# Reading a nanobody interface on a Bacillota protein tyrosine phosphatase

The nanobody studied here covers a largely helical surface of a protein tyrosine phosphatase from Bacillota, including a helix rich in charged residues and a neighboring loop. All structures and outcomes are computed, with each predicted complex judged at its interface, and none is measured.

Target sequence: MKTILFICTGNTCRSIMGEALMKELLSKQPHTLGEVTVLSAGVSAASGEPASGQAVEVMNEKGISLGQHRATPISKSLIDEADLVLTMTANHKKVVLEIHPKAKDKVYTLKEYTGTVDSLDISDPFGQPVVIYRRSAEEIEGQLKQLLEKLEDEKNEKK

Starting nanobody: QVQLQESGGGLVQAGGSLRLSCAASGNLGSYNVMGWYRQAPGKEREFVAGISTRGYADYADSVKGRFTISRDNAKNTVYLQMNSLKPEDTAVYYCAVRVFRRRSGPYSESYWGQGTQVTVSS

Modelled complex:
Amino acid sequence: MKTILFICTGNTCRSIMGEALMKELLSKQPHTLGEVTVLSAGVSAASGEPASGQAVEVMNEKGISLGQHRATPISKSLIDEADLVLTMTANHKKVVLEIHPKAKDKVYTLKEYTGTVDSLDISDPFGQPVVIYRRSAEEIEGQLKQLLEKLEDEKNEKK
Amino acid sequence: QVQLQESGGGLVQAGGSLRLSCAASGNLGSYNVMGWYRQAPGKEREFVAGISTRGYADYADSVKGRFTISRDNAKNTVYLQMNSLKPEDTAVYYCAVRVFRRRSGPYSESYWGQGTQVTVSS
């Protein structure tokens, strides 16, 4: 596992918070995965768009700067670079697979890869107050802790 | 074959507490997520709380601060401590586990308990 790609709609809210939180998690905790590259993109991203003000505010509360983030549209080449593609919703997964059907064995929703029984999509905070963005970030962070646990468990299967 | 058995439900006054337990039998694999769900009459089943093998917990917004999930891996048992109970917490509470048996990917098996009734009177 070398490259993880997070996907949402615009790459200004959920997927950039996912990227930032995952990078923070990997840097602050010992883990067995080695070097991991974390990227994000959007299925309808406007190239170069900054992170939303609410996402910036929530990540700043956690000591994480998003000020340099610029939105990246998804592409076949970006999907090919990733070893695992994690989307915030089932609809995002559907769009990614329409773009690159041959990637089906590495494209999943975050919650289906890690989450609880009958897990739901990560809800879209767009257009809502910062408190809703904070809830979304907390939900994503909880799933990312489970993701790290699962990925380390998968690596240990090489006994 | 995984089987789940809940216990600890019952009738309690508003403001009271209950502790639910769920014992799992069978092989849960090295990574699994155990959780609690509830279903009130006429409503869809909803997530309450979940906990990974290493103990990373997640909660529905409606129960944060009042409910605590925990697990004992030696006994394959998950617990739900429910404090400050309200009449709207009245439901059948189900234990569930999502077991990942393939070495990678999202493929899992889901197992459910029979449910235990929790009734909170005002």
């Amino acid at each position: 596992m070398k490259t993880i790609l997070f996907i949402c709609t615009g790459n200004t809210c959920r997927s950039i918070m996912g990227e930032a939180l995952m990078k923070e998690l990997l840097s602050k905790q010992p883990h067995t995965l080695g070097e991991v590259t974390v990227l994000s993109a959007g299925v309808s991203a406007a190239s170069g768009e900054p992170a939303s003000g609410q996402a910036v505010e929530v990540m700043n509360e956690k000591g994480i700067s998003l000020g340099q983030h610029r939105a990246t549209p998804i592409s076949k080449s970006l999907i090919d670079e990733a070893d695992l593609v994690l989307t915030m919703t089932a609809n995002h997964k559907k769009v990614v697979l329409e773009i690159h059907p041959k990637a089906k064995d590495k494209v999943y929703t975050l919650k289906e890869y890690t989450g609880t029984v009958d897990s739901l999509d990560i809800s879209d905070p767009f257009g809502q107050p910062v408190v809703i963005y904070r809830r979304s970030a907390e939900e994503i962070e909880g799933q990312l802790k489970q993701l790290l646990e699962k990925l380390e468990d998968e690596k240990n299967e090489k006994k | 074959q995984v089987q789940l058995q809940e216990s600890g439900g019952g009738l309690v006054q508003a403001g009271g507490s209950l502790r639910l337990s769920c014992a799992a039998s069978g092989n849960l694999g090295s990574y699994n997520v155990m959780g609690w769900y509830r279903q009130a009459p006429g409503k869809e089943r909803e997530f309450v709380a979940g906990i990974s093998t290493r103990g990373y917990a997640d909660y529905a917004d409606s129960v944060k601060g009042r409910f605590t999930i925990s697990r004992d891996n030696a006994k394959n048992t998950v617990y739900l401590q429910m404090n400050s109970l309200k009449p709207e917490d009245t439901a059948v509470y189900y234990c569930a586990v999502r077991v990942f048996r393939r070495r990678s990917g999202p493929y899992s098996e889901s197992y459910w308990g029979q449910g235990t009734q929790v009734t909170v009177s005002s």

Numbering runs sequentially along each chain and follows no antibody scheme. Each candidate makes one change in the binder and is compared with the parent sequence, the best design up to that point.

## The three CDR loops and the charged helix

What happens on changing arginine 103 to glycine in CDR3?

Prediction: The change is computed to be strongly unfavorable. Arg103 rests against target Glu157, and with glycine no reliable binding pose emerges. Losing the side chain and loosening the loop may both contribute.

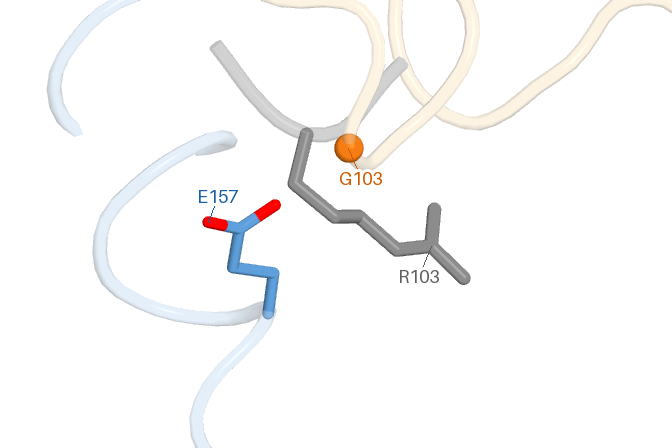
Arginine 103 to glycine, overlaid on the parent's pose near target Glu157, with the old side chain gray, the new residue orange and target residues blue. Each close-up shows one of several predicted models, with close polar atoms joined by dashes; only those that persist from model to model count as bonds in the text.

How does aspartate 58 to asparagine, in CDR2, fare?

Prediction: It is predicted to be helpful, and it enters the parent sequence. Asp58 only grazes target Gln143 and Gln146, whereas Asn58 hydrogen-bonds to Gln146. An amide can donate as well as accept hydrogen bonds, which may suit this spot. Elsewhere, binder Val33, Arg98 and Phe100 settle against target Gly115, while Val33 leaves target Thr116 and salt bridges to target Asp118 and Glu138 disappear.

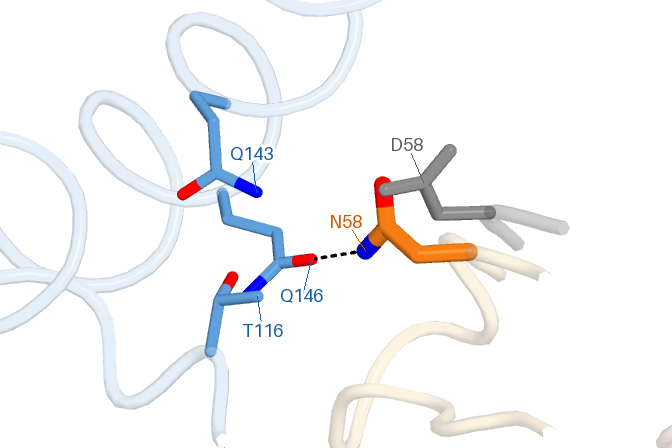
Aspartate 58 to asparagine, with target Thr116, Gln143 and Gln146.

What follows from arginine 54 to isoleucine in CDR2?

Prediction: This is predicted to be very harmful. Arg54 lies against target Glu149, hydrogen-bonds to it through the backbone and forms a salt bridge with target Glu152. Isoleucine leaves the pose uncertain, probably because it cannot pair with these acids.

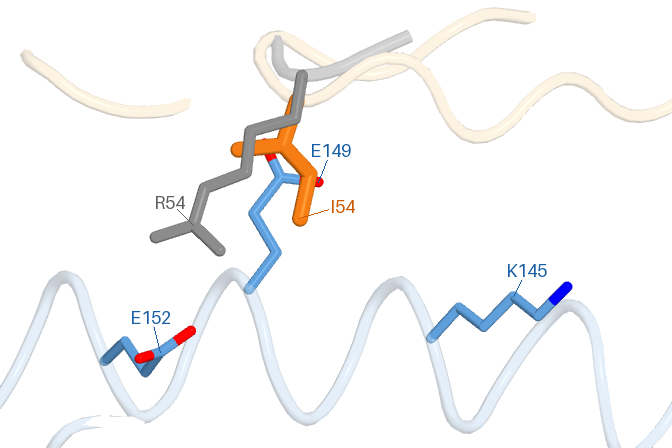
Arginine 54 to isoleucine, overlaid on the parent's pose, with target Lys145, Glu149 and Glu152.

In CDR1, what is the effect of tyrosine 31 to asparagine?

Prediction: The computed effect is highly unfavorable. Tyr31 spreads across target Glu149, Lys150 and Asp153 and hydrogen-bonds to the backbone of target Thr114. Asparagine yields no convincing complex, and seems too small to cover that surface.

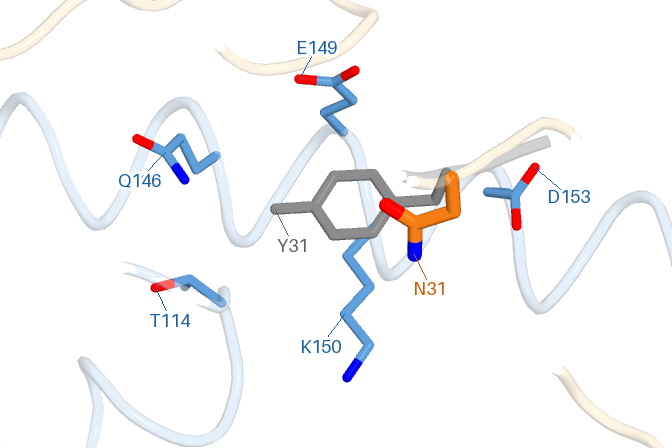
Tyrosine 31 to asparagine, overlaid on the parent's pose, with target Thr114, Glu149, Lys150 and Asp153.

What about tyrosine 56 to phenylalanine in CDR2?

Prediction: The swap is predicted to be harmless, but without a gain it is not kept. Both rings lean on target Lys145 and Glu149, so the hydroxyl appears dispensable.

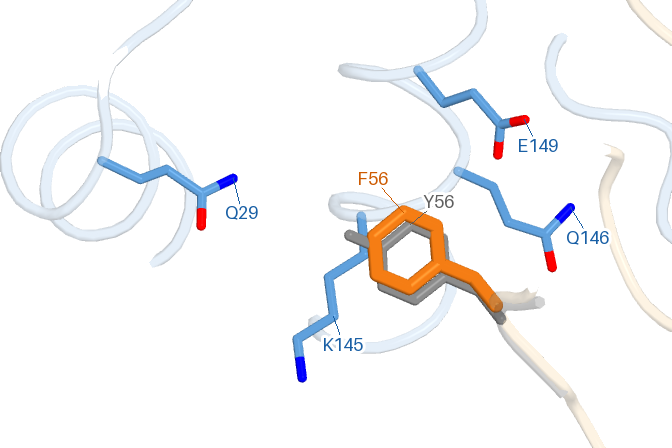
Tyrosine 56 to phenylalanine, with target Lys145, Gln146 and Glu149.

How does CDR1 respond to serine 30 to leucine?

Prediction: The result is computed to be neutral, and serine stays. Its hydrogen bond to target Asp153 gives way to leucine packing against Asp153 and Glu157. Binder Arg54, Arg98 and Arg103 also pick up polar contacts, with no net benefit.

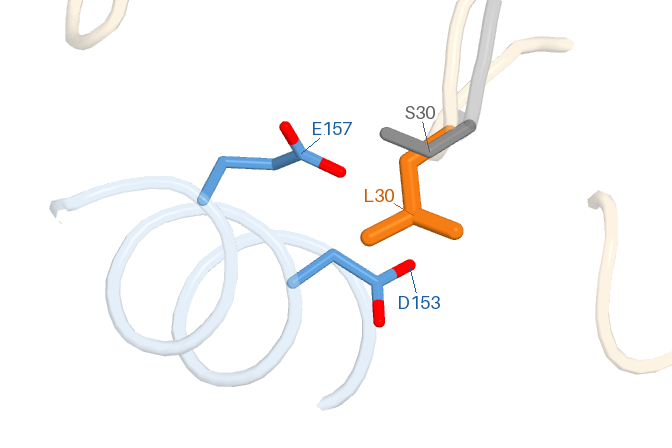
Serine 30 to leucine, with target Asp153 and Glu157.

What does tyrosine 56 to tryptophan do?

Prediction: It is predicted to be harmless, and the parent sequence stands. The larger ring meets the same target residues, Lys145 and Glu149, suggesting that any of these aromatic faces will serve.

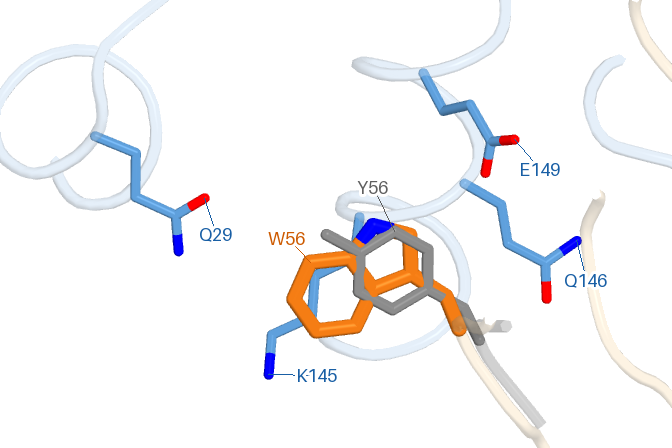
Tyrosine 56 to tryptophan, with target Lys145, Gln146 and Glu149.

What comes of serine 52 to aspartate in CDR2?

Prediction: The change is predicted to be severely harmful. Ser52 sits against target Gln146 and hydrogen-bonds to target Glu149, while aspartate gives no dependable pose. It lacks the hydroxyl donor and would probably repel the glutamate.

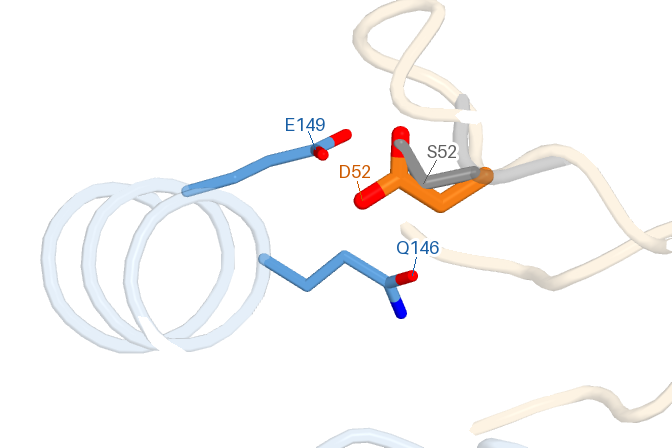
Serine 52 to aspartate, overlaid on the parent's pose, with target Gln146 and Glu149.

How does tyrosine 31 to phenylalanine compare?

Prediction: This one is computed to be favorable and is carried forward. Phe31 still covers target Glu149, Lys150 and Asp153, but gives up the hydrogen bond to target Thr114. Binder Tyr37 and Phe100 also lose packing against the target loop. The ring seems to be what matters, although the contacts do not explain the improvement.

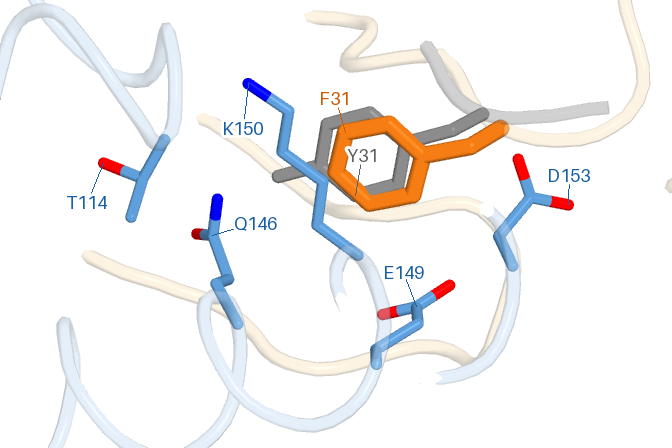
Tyrosine 31 to phenylalanine, with target Thr114, Glu149, Lys150 and Asp153.

From this parent sequence, what follows phenylalanine 31 to arginine?

Prediction: The outcome is computed to be strongly unfavorable. The ring's packing on target Glu149, Lys150 and Asp153 is replaced by no trustworthy pose. Despite the nearby acids, this position appears to need an aromatic surface more than a positive charge.

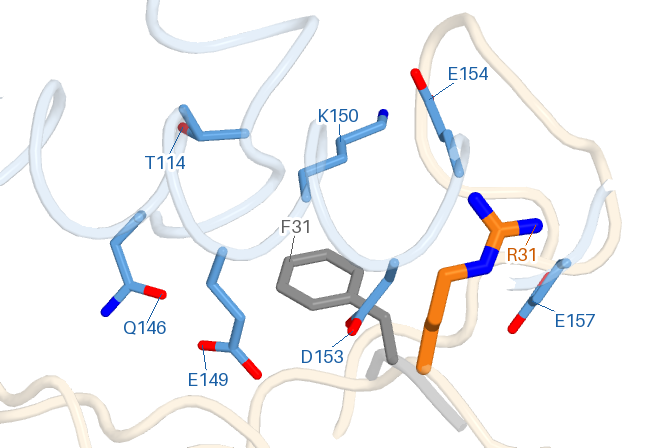
Phenylalanine 31 to arginine, with target Glu149, Lys150, Asp153 and their neighbors.

## CDR3 and the target's C-terminal end

What is expected from arginine 102 to lysine?

Prediction: The change is predicted to be harmless and is not adopted. Neither side chain touches the target consistently. Binder Tyr37 regains its packing on target Val117, to little overall effect.

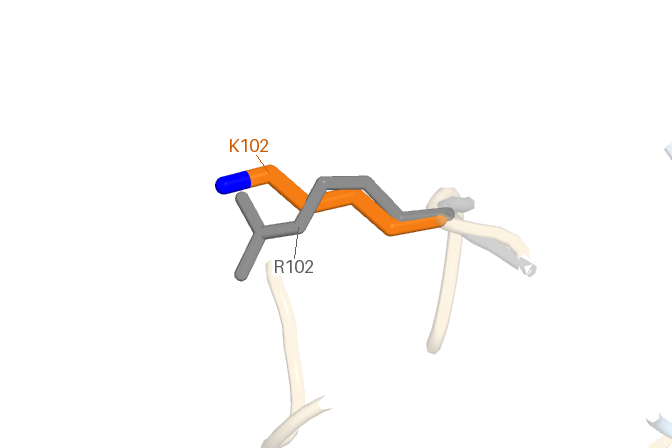
Arginine 102 to lysine, with no target residue near enough to be drawn.

How does arginine 103 to glycine fare in the current parent sequence?

Prediction: It is computed to be unfavorable, though less so than before. Here Arg103 hydrogen-bonds to the backbone of target Glu154, despite lying near the like charge of target Lys159. Glycine makes no lasting contact. New packing by binder Tyr37, Phe100 and Arg102 apparently fails to compensate.

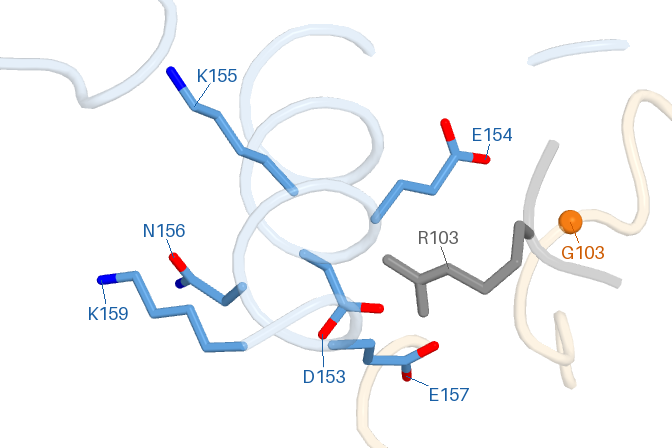
Arginine 103 to glycine, with target Glu154, Glu157, Lys159 and their neighbors.

## CDR2 around target Glu149

What happens with serine 52 to proline?

Prediction: Proline is predicted to be very harmful. Serine's contacts with target Gln146 and Glu149 give way to an unreliable pose. Like aspartate, proline has no hydroxyl to offer Glu149, and it may also distort the loop.

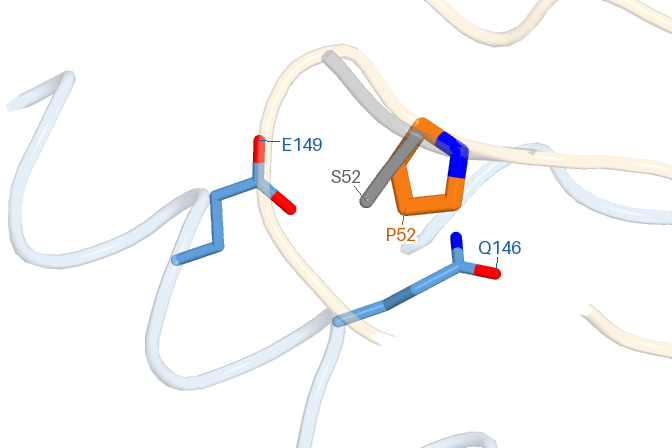
Serine 52 to proline, overlaid on the parent's pose, with target Gln146 and Glu149.

What is the effect of arginine 54 to tyrosine?

Prediction: The change is computed to be highly unfavorable. Arginine engages target Glu149 and Glu152, but tyrosine cannot be placed with confidence. Together with isoleucine, this suggests that bulk cannot replace the charge pairing with Glu152.

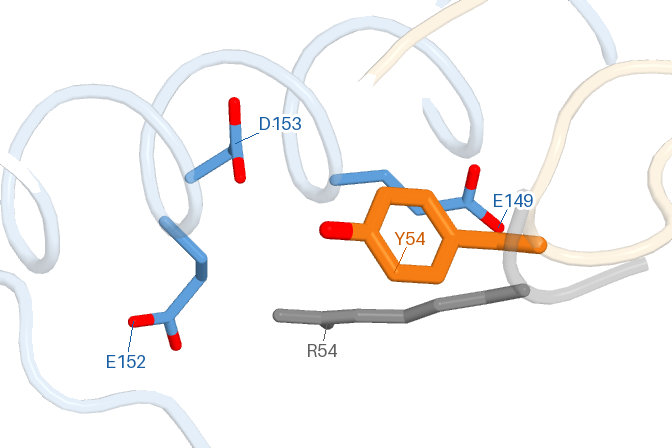
Arginine 54 to tyrosine, with target Glu149, Glu152 and Asp153.

What does serine 52 to aspartate do now that the binder carries Phe31?

Prediction: Again it is predicted to be severely harmful. No credible pose replaces serine's fit against target Gln146 and Glu149, consistent with a local need for a small hydrogen-bond donor.

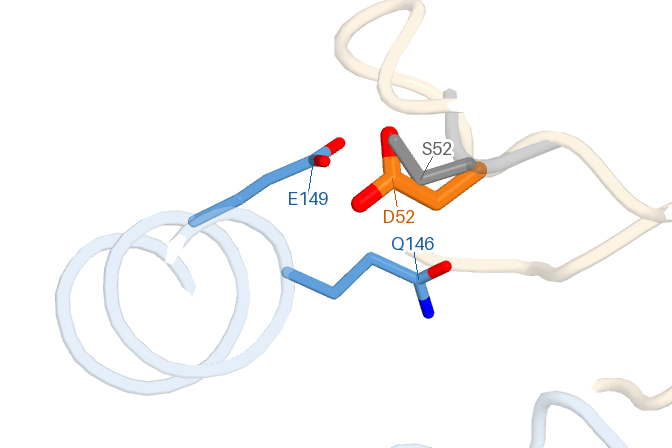
Serine 52 to aspartate, overlaid on the Phe31 parent's pose, with target Gln146 and Glu149.

How about threonine 53 to isoleucine?

Prediction: A strongly unfavorable result is computed. The backbone of Thr53 hydrogen-bonds to target Glu149, which Ile53 hardly reaches. Binder Ser30 also loses its bond to target Asp153, and binder Ser52 and Asn58 lose contacts with target Gln146. The bulkier side chain may push CDR2 out of position.

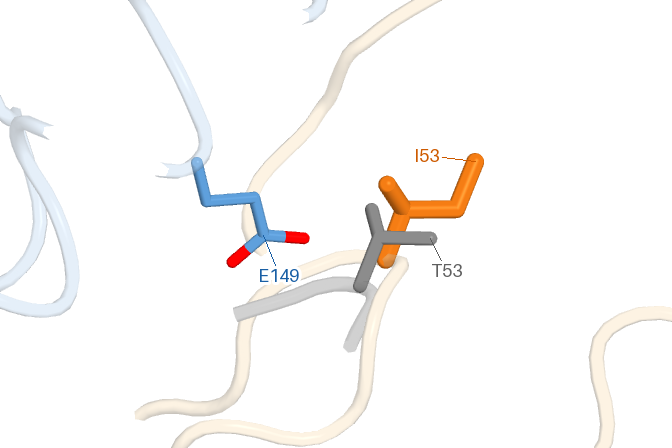
Threonine 53 to isoleucine, with target Glu149.

## The target loop and the Gly142–Gln146 patch

In CDR3, what comes of arginine 98 to leucine?

Prediction: Leucine is predicted to be helpful and joins the parent sequence. Arg98 touches target Gly115, hydrogen-bonds to the backbones of Gly115 and Val117, and forms a salt bridge with Asp118. Leu98 instead nestles against target Gly115, Thr116 and Val117. Binder Tyr37 and Trp112 gain packing on Val117, and Tyr37 also bonds to its backbone. A compact nonpolar side chain seems to let the framework close onto this loop.

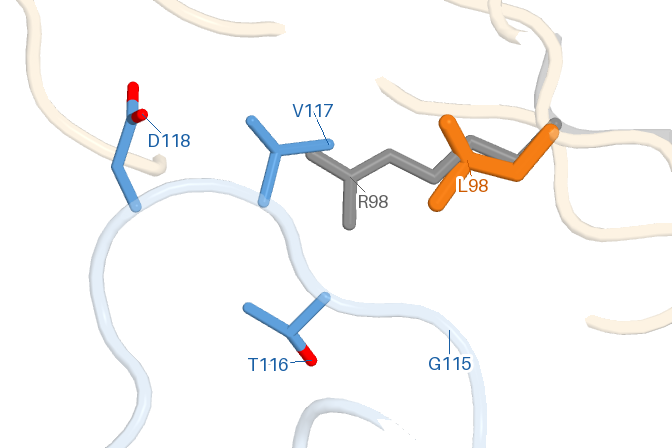
Arginine 98 to leucine, with target Gly115, Thr116, Val117 and Asp118.

In CDR2, what comes of asparagine 58 to leucine?

Prediction: This change is predicted to be very harmful. Asn58 now rests on target Gly142 and hydrogen-bonds to its backbone and to target Gln146. Leucine touches both residues but bonds to neither. Since aspartate also trails asparagine, the neutral amide appears to be what fits.

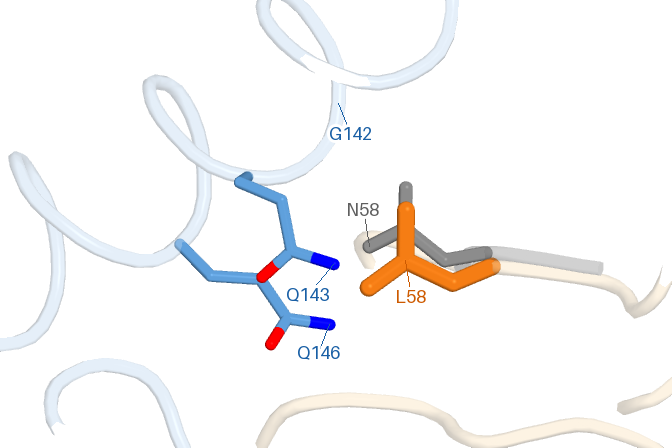
Asparagine 58 to leucine, with target Gly142, Gln143 and Gln146.

## What this target wants from a binder

The best design combines aspartate 58 to asparagine, tyrosine 31 to phenylalanine and arginine 98 to leucine. Its interface is modelled with confidence and is computed to be far more favorable than the starting one.

Final nanobody: QVQLQESGGGLVQAGGSLRLSCAASGNLGSFNVMGWYRQAPGKEREFVAGISTRGYANYADSVKGRFTISRDNAKNTVYLQMNSLKPEDTAVYYCAVLVFRRRSGPYSESYWGQGTQVTVSS

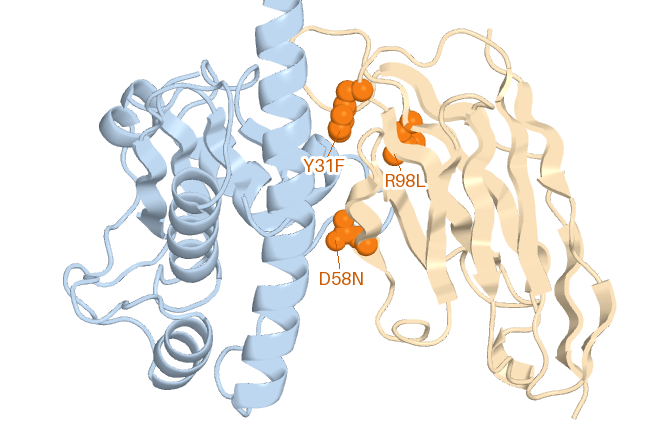
The final complex, with the target pale blue, the binder pale orange and the side chains that differ from the start as orange spheres.

Along the charged helix, the predictions favor a precise polar fit from CDR2. Binder Ser52 offers a small hydroxyl to target Glu149, Thr53 and Arg54 hold that residue through their backbones, and Arg54 pairs with target Glu152. Binder Asn58 supplies an amide for target Gly142 and Gln146. Position 31 does best with an aromatic ring, preferably phenylalanine, across target Glu149, Lys150 and Asp153.

At the target's Gly115–Val117 loop, the predictions favor nonpolar packing from binder Leu98, beside framework Tyr37, Phe47 and Trp112. Binder position 56 accepts any of the aromatics tried, position 30 tolerates leucine, and position 102 tolerates lysine.

The predictions argue against asparagine or arginine at binder position 31, aspartate or proline at 52, isoleucine at 53, isoleucine or tyrosine at 54, leucine at 58 and glycine at 103.